Interviewer: The target is a helix-turn-helix domain-containing protein from Hyphomicrobiales, possibly just one domain of it: MKPVPMLPDEIIRIKEAAFRAGVCVRTIRRWNQVHAIGRQSGAGAPLQISAIALEMVMEGDIAALERLRLNDRMHPDVRRYIDRVGVPL

The starting binder is a nanobody, numbered sequentially along its chain: QVQLQESGGGLVQPGGSLRLSCAASGSTSSINVMGWYRQVPGKERELVATITNRGIPNFADSARGRFTISRGNAKNTVYLQMNNLKPEDTAVYYCWSMILNENMEQTWGQGTQVTVSS

In silico complex, binder last:
């Protein structure tokens, strides 16, 4: 599964993702294993997580997540999460 | 553990309607999203519709505008109202749920056959 595409303003680190979701870091790692909401540039690099994808996972909106994976950011089903997070389109 | 039980499938003529029901039992307070997938023999299961605990629906493009999804009062039941049915809607329809927790476990019903034919 390809990682979701991300713009710089929506990238968060795993501790921030855990804080926003109200779960432990291990849970964020499992969510990433299932849905590929994060990426790493190489071994030892910090995991970069899409705040938009995180909101979709927290809502359980798997269909919106797959639209985001295809970079369909203008679709209303994706835009509601971009607006919720408060980052540029 | 979550168990899902579908009902409401059957034979219907083109243009007709069916309402599928799915009742969840067991550890249902941990369910975060419920919905429906369908499968035509020889093809992969495909998403039809989902609805989250907050009532946010999502639909495959093939279902949008013809199908609606809703939850029952206790939120342990999900309904798929299928209108203007077409022969290409013929498939086994599976109730599906996902727990938003550490393991993100999915649960599937046994499936109910929907056949659209004259």
């Amino acid at each position: 599964m390809k990682p979701v595409p991300m713009l710089p303003d929506e990238i968060i680190r795993i501790k921030e993702a855990a804080f926003r979701a109200g779960v432990c870091v291990r849970t964020i790692r499992r969510w990433n294993q299932v849905h590929a909401i994060g990426r790493q540039s190489g071994a030892g690099a910090p995991l970069q997580i899409s705040a938009i994808a995180l909101e979709m996972v927290m809502e359980g909106d798997i269909a919106a997540l797959e639209r985001l994976r295809l970079n369909d950011r203008m679709h209303p089903d994706v835009r509601r999460y971009i607006d919720r997070v408060g980052v540029p389109l | 553990q979550v168990q899902l039980q579908e009902s409401g499938g059957g034979l219907v003529q083109p243009g007709g309607s069916l309402r599928l029901s799915c009742a969840a039992s067991g550890s249902t307070s941990s369910i975060n999203v419920m919905g429906w997938y369908r499968q035509v023999p020889g093809k992969e299961r495909e998403l039809v519709a989902t609805i989250t605990n907050r009532g946010i629906p999502n639909f495959a493009d093939s279902a949008r505008g013809r199908f609606t999804i809703s939850r029952g009062n206790a939120k342990n039941t999900v309904y798929l109202q299928m209108n203007n049915l077409k022969p290409e809607d013929t498939a086994v329809y599976y109730c599906w749920s996902m727990i938003l927790n550490e393991n993100m476990e999915q649960t599937w019903g046994q499936g109910t056959q929907v056949t659209v034919s004259s």

How does it sit?

Designer: Every structure and binding outcome here is predicted, not measured. The binder's CDR3 lies against the target's Arg26, Arg30, Trp31, Val57 and Met58. CDR2 meets the target's Glu59 and Asp61, and framework residues form salt bridges with the target's Arg67 and Asp77.

Interviewer: Binder Thr52 hydrogen-bonds to target Glu59, and binder Asn101 makes a backbone hydrogen bond with target Trp31. With p.Thr52Asp and p.Asn101Phe, would the binder hold more firmly?

Designer: No, far less firmly, the prediction says, and no reliable pose emerges. Aspartate beside the target's Glu59 and Asp61 may be repelled, but either substitution could be responsible.

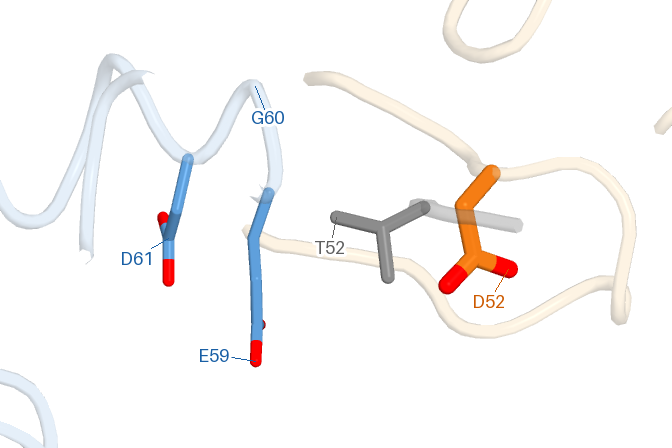
The p.Thr52Asp site beside target Glu59, Gly60 and Asp61, with the old side chain gray, the new one orange and target residues blue. Only one of the repeated predictions is pictured each time, with dashes for its possible hydrogen bonds; a bond that most other predictions lack is treated as absent in the text.

Interviewer: In CDR2, Asn58 hydrogen-bonds to target Asp61 and rests on target Ala63, while Phe59 grazes target Arg67. Does the p.Asn58Tyr and p.Phe59Leu mutant grip more tightly?

Designer: Seemingly not; its predicted grip loosens greatly and its placement is uncertain. Tyrosine may be too bulky, though the pair doesn't isolate that.

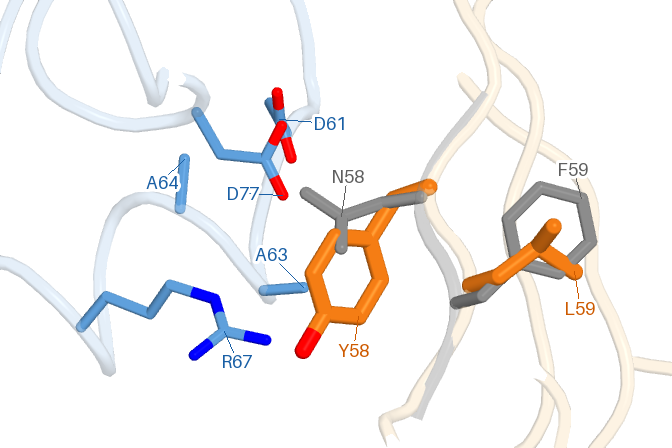
Substitutions p.Asn58Tyr and p.Phe59Leu overlaid on the earlier pose, near target Asp61, Ala63 and Arg67.

Interviewer: Would p.Asn58Phe alone, at that same contact with target Asp61, hurt binding?

Designer: Yes, it's predicted to hurt badly, with no dependable pose. Phenylalanine cannot make the side-chain hydrogen bond, and its ring probably crowds the site.

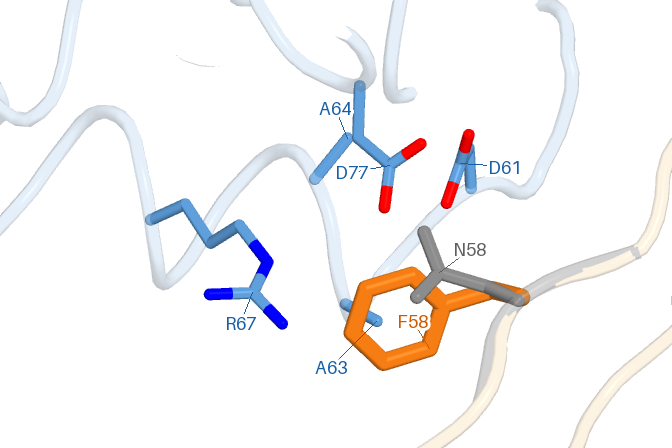
Substitution p.Asn58Phe overlaid on the earlier pose, near target Asp61, Ala63 and Ala64.

Interviewer: In CDR3, Met98 leans on target Ile62, and Asn101 has its backbone bond to target Trp31. Would p.Met98Leu with p.Asn101Asp give a firmer hold?

Designer: No, a much weaker one is expected. Both look conservative, and without a trustworthy pose I can't say which matters.

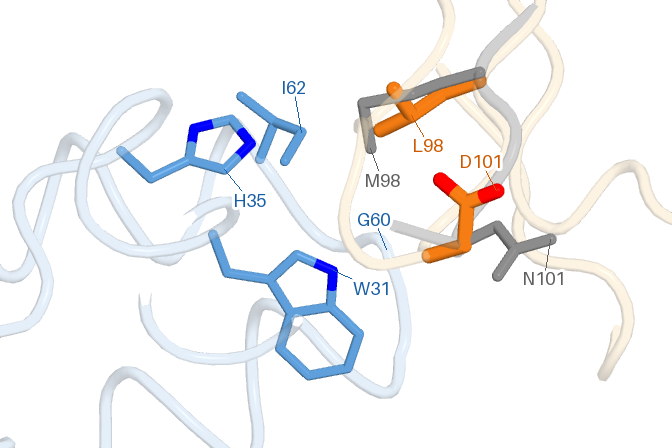
Substitutions p.Met98Leu and p.Asn101Asp overlaid on the earlier pose, near target Trp31 and Ile62.

Interviewer: Binder Pro57 has no stable contact, whereas binder Leu100 nestles against the target's Trp31, Val57 and Met58. Do p.Pro57Gly and p.Leu100Pro tighten the grip?

Designer: Seemingly not; the modelled grip is far looser and the pose unresolved. Proline could cost hydrophobic contact and bend CDR3, while glycine could slacken CDR2.

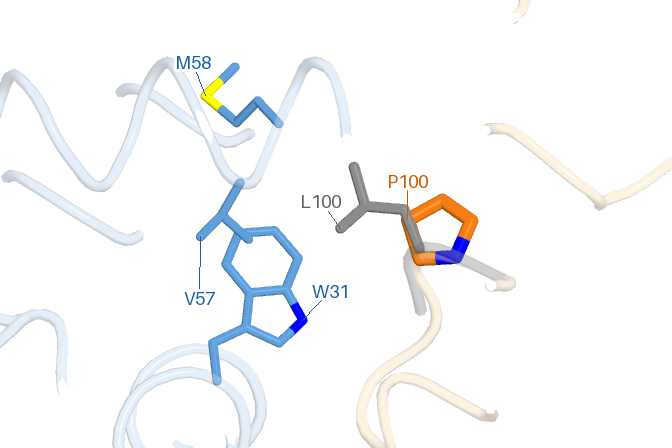
The p.Leu100Pro site beside target Trp31, Val57 and Met58.

Interviewer: CDR2's Arg54 forms a salt bridge with target Glu59 but also lies near target Arg84. Would p.Arg54Trp hurt, paired with p.Pro57Asp at that non-contacting proline?

Designer: Yes, it's predicted to hurt, with no convincing placement. Tryptophan may suit this charged patch poorly, but the aspartate could also contribute.

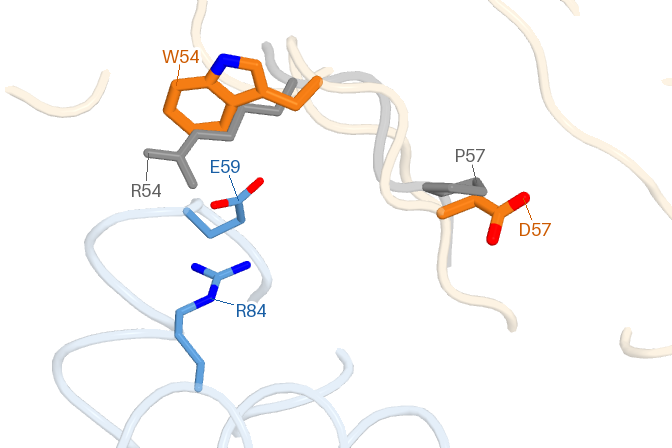
Substitutions p.Arg54Trp and p.Pro57Asp, with target Glu59 and Arg84.

Interviewer: CDR1's Asn32 brushes the target from Val57 to Gly60. With p.Asn32Ser, plus p.Arg54Asn at the salt bridge to target Glu59, would the hold be firmer?

Designer: Yes, far firmer by prediction, and this becomes the current lead. Binder Asn54 hydrogen-bonds to Glu59 without placing a positive charge near target Arg84, which plausibly helps, though Ser32, still only skimming the target, may share the credit. Binder Trp96 gains contact with target Ile62, and binder Met104 loses target Val34.

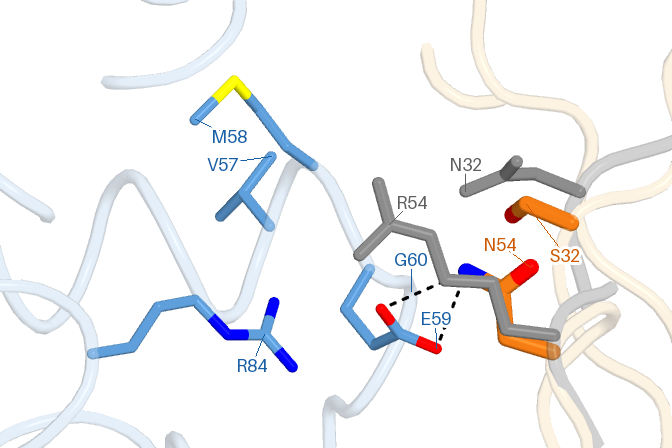
Substitutions p.Arg54Asn and p.Asn32Ser, with target Glu59, Gly60 and Arg84.

Interviewer: In that lead, Ile56 lies against the target's Glu59 and Arg80, and Asn101 bonds to target Trp31. Does the p.Ile56Met and p.Asn101Asp mutant hold more tightly?

Designer: Seemingly not; its computed grip loosens sharply. Methionine also reaches target Tyr81 and the backbone bond survives, but binder Trp96 leaves target Ile62. Those changes hardly explain so large a drop. Asp101 has now appeared in two weaker mutants, though never alone.

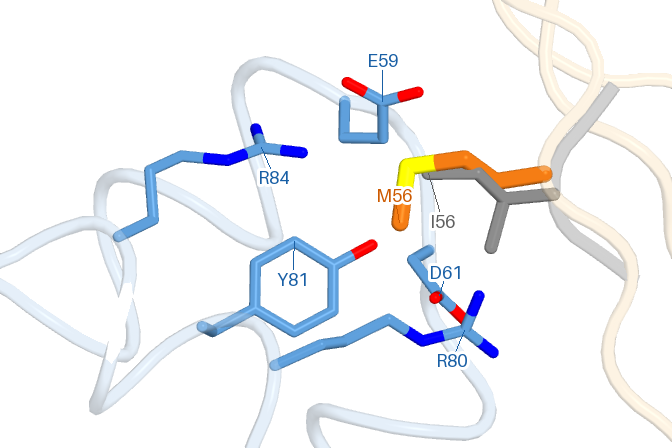
The p.Ile56Met site beside target Glu59, Arg80 and Tyr81.

Interviewer: Binder Thr52 and Asn103 hydrogen-bond to target Glu59 and Arg30, respectively. Would p.Thr52Lys with p.Asn103Tyr hurt?

Designer: Yes, it's predicted to hurt severely, and the binder sits differently. Lysine forms a salt bridge with Glu59 but approaches target Arg84, while tyrosine only grazes Arg30. The new charge pair apparently cannot make up for the disruption.

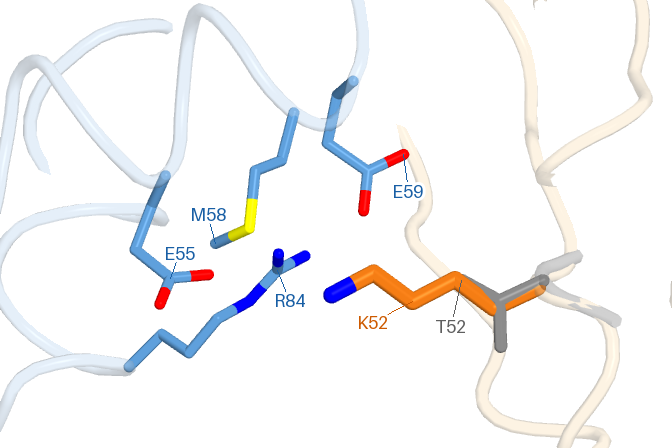
The p.Thr52Lys site near target Glu59 and Arg84, with the old binder overlaid on the new pose.

Interviewer: In the current lead, Pro57 skims target Arg80, and Asn58 bonds to target Asp61 while touching target Ala63 and Asp77. Would p.Pro57Glu with p.Asn58Ser hold more firmly?

Designer: Yes, more firmly in the model, so both carry forward. Serine keeps the hydrogen bond and sheds the other contacts, while glutamate lightly touches Asp77 and Arg80. A smaller residue at 58 may fit more easily, but their effects can't be separated.

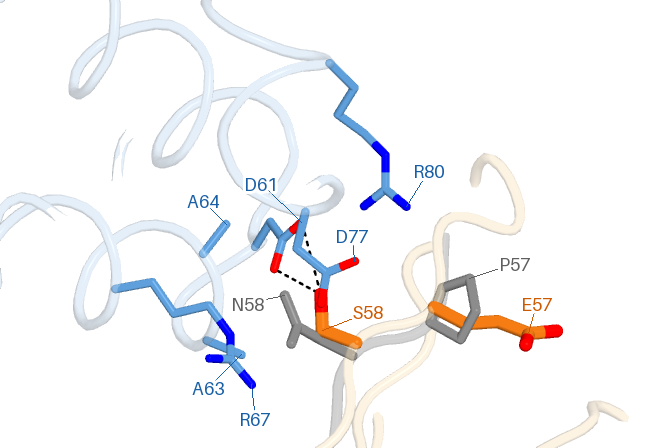
Substitutions p.Asn58Ser and p.Pro57Glu, with target Asp61, Ala63, Asp77 and Arg80.

Interviewer: Does p.Ser58Tyr, replacing that serine bonded to target Asp61, tighten the grip?

Designer: Seemingly not; predicted binding falls steeply, with no settled pose. Tyrosine has a hydroxyl too, so this result and the phenylalanine one suggest the ring is too large.

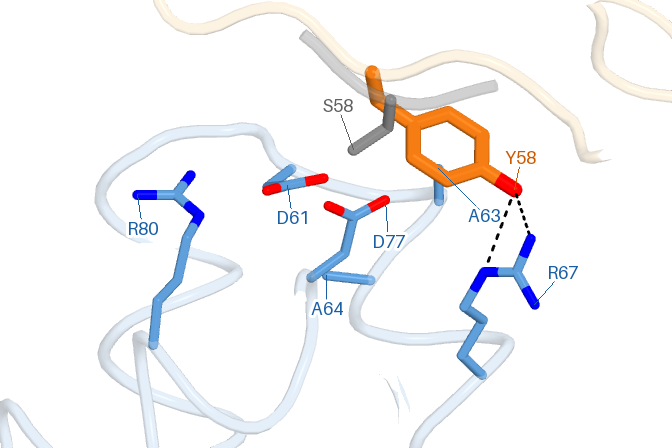
The p.Ser58Tyr site near target Asp61, Ala63 and Asp77.

Interviewer: Binder Asn54 bonds to target Glu59, and CDR3's Glu102 forms a salt bridge with target Arg26. Would p.Asn54Tyr with p.Glu102Val hurt?

Designer: Yes, it's predicted to hurt a great deal. Tyrosine still touches Glu59, and valine the target's Thr27 and Arg30, but the hydrogen bond and salt bridge are gone. Either loss could matter.

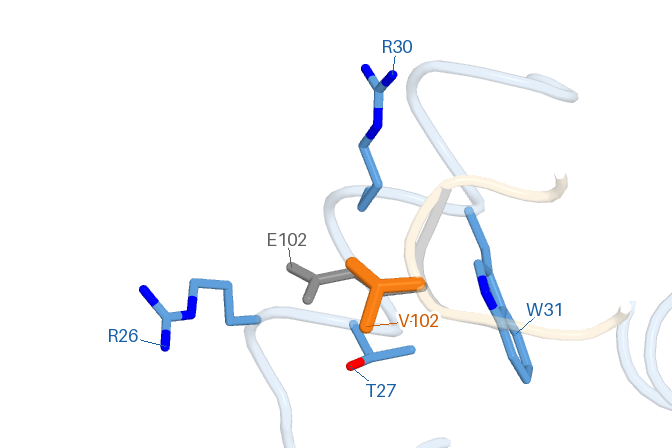
The p.Glu102Val site beside target Arg26, Thr27 and Arg30.

Interviewer: CDR3's Met104 rests on the target's Trp31, His35 and Val57. Would p.Met104Leu give a firmer hold?

Designer: Yes, a firmer one is expected, making this the current lead. Leucine trades His35 for target Val34. Binder Glu102 gains a backbone hydrogen bond with Trp31, although binder Leu100 loses Val57. The compact, branched side chain probably fits this hydrophobic patch better.

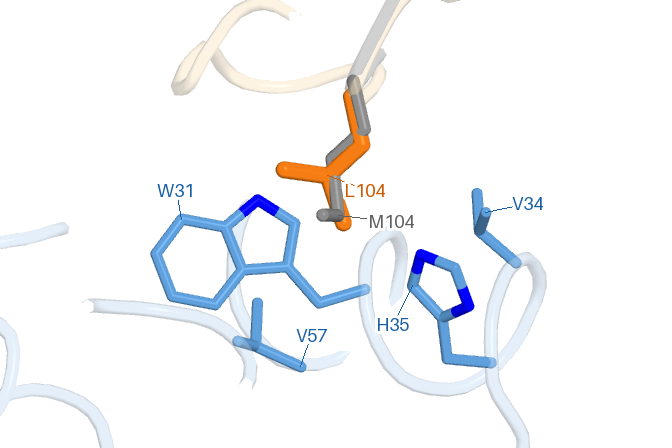
The p.Met104Leu site among target Trp31, Val34, His35 and Val57.

Interviewer: Binder Thr52 still bonds to target Glu59, and binder Leu100 touches target Trp31 and Met58. Does the p.Thr52Gln and p.Leu100Ile mutant grip more tightly?

Designer: Seemingly not; its modelled grip is much looser. Glutamine only grazes the target, and isoleucine contacts target Gly60 instead of its old partners. Binder Val33 loses Gly60, and binder Asn54 loses Glu59. One or both shape changes seem to unsettle neighbouring contacts.

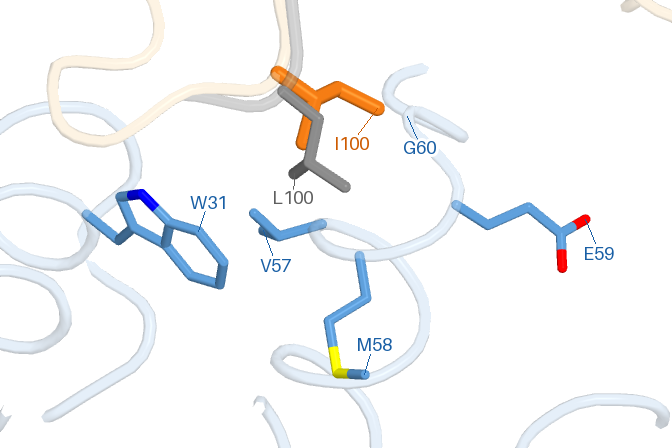
The p.Leu100Ile site near target Trp31, Met58 and Gly60.

Interviewer: Binder Leu104 sits against the target's Trp31, Val34 and Val57. Would p.Leu104Phe hurt?

Designer: Yes, it's predicted to hurt substantially. The ring adds target His35, binder Leu100 regains Val57, and binder Glu57 gains a backbone bond with target Arg80. But binder Asn101 and Glu102 lose their backbone bonds with Trp31, and Glu102 leaves target Thr27. The extra bulk probably displaces CDR3.

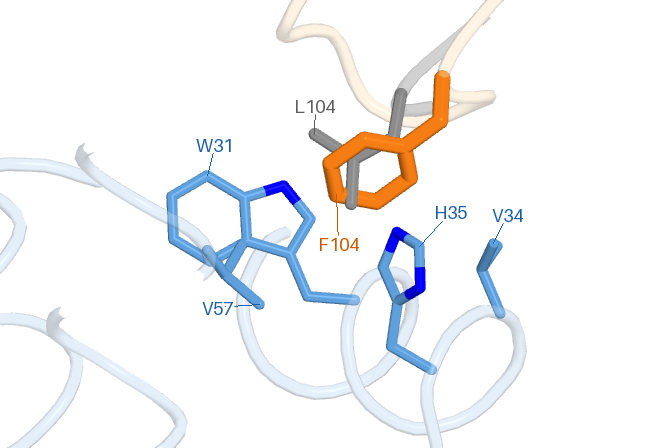
The p.Leu104Phe site among target Trp31, Val34, His35 and Val57.

Interviewer: Binder Asn103 hydrogen-bonds to target Arg30. With p.Asn103Gly, would the hold be firmer?

Designer: No, about as firm as before by prediction, so the current lead stays. Glycine loses that bond, while binder Glu57 and Ser58 gain hydrogen bonds with target Arg80. The lost bond may be dispensable, or those gains may offset it.

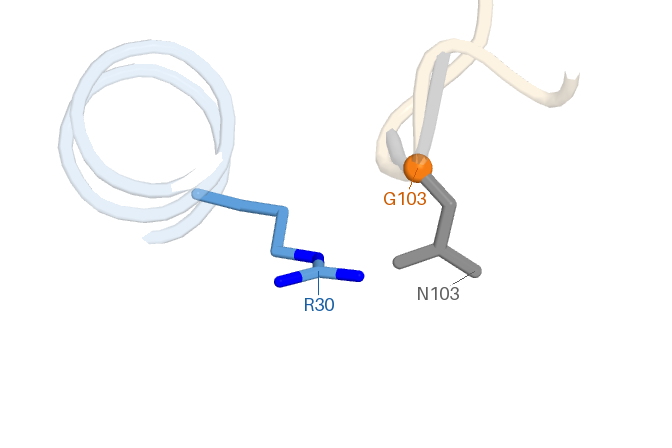
The p.Asn103Gly site beside target Arg30.

Interviewer: Which design comes out best overall?

Designer: The one carrying p.Asn32Ser, p.Arg54Asn, p.Pro57Glu, p.Asn58Ser and p.Met104Leu. It is predicted to bind far better than the start, with a confidently modelled interface.

Its sequence is: QVQLQESGGGLVQPGGSLRLSCAASGSTSSISVMGWYRQVPGKERELVATITNNGIESFADSARGRFTISRGNAKNTVYLQMNNLKPEDTAVYYCWSMILNENLEQTWGQGTQVTVSS

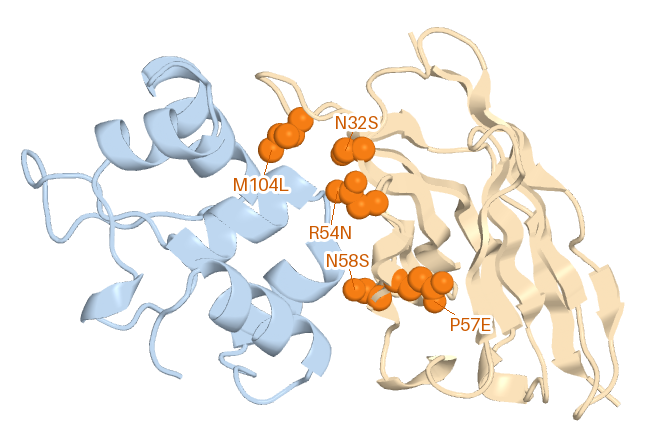
The whole final complex, with the target pale blue, the binder pale orange and side chains that differ from the start as orange spheres.

Interviewer: So what does this target want from a binder?

Designer: The predictions favor compact, neutral hydrogen-bonding residues facing the target's Glu59 and Asp61: binder Thr52, Asn54 and Ser58. On the hydrophobic patch around target Trp31, they favor binder Leu100 and Leu104, with CDR3's backbone bonds intact. The best design also keeps binder Glu102 paired with target Arg26, binder Trp96 and Met98 against target Ile62, and both framework salt bridges. Binder position 103 tolerates glycine.

The clearest things to avoid are aromatic rings at binder positions 58 and 104. Paired substitutions also caution, less conclusively, against charged or longer residues at 52, rings at 54, reshaping 100 or 101, and positive charge near target Arg84.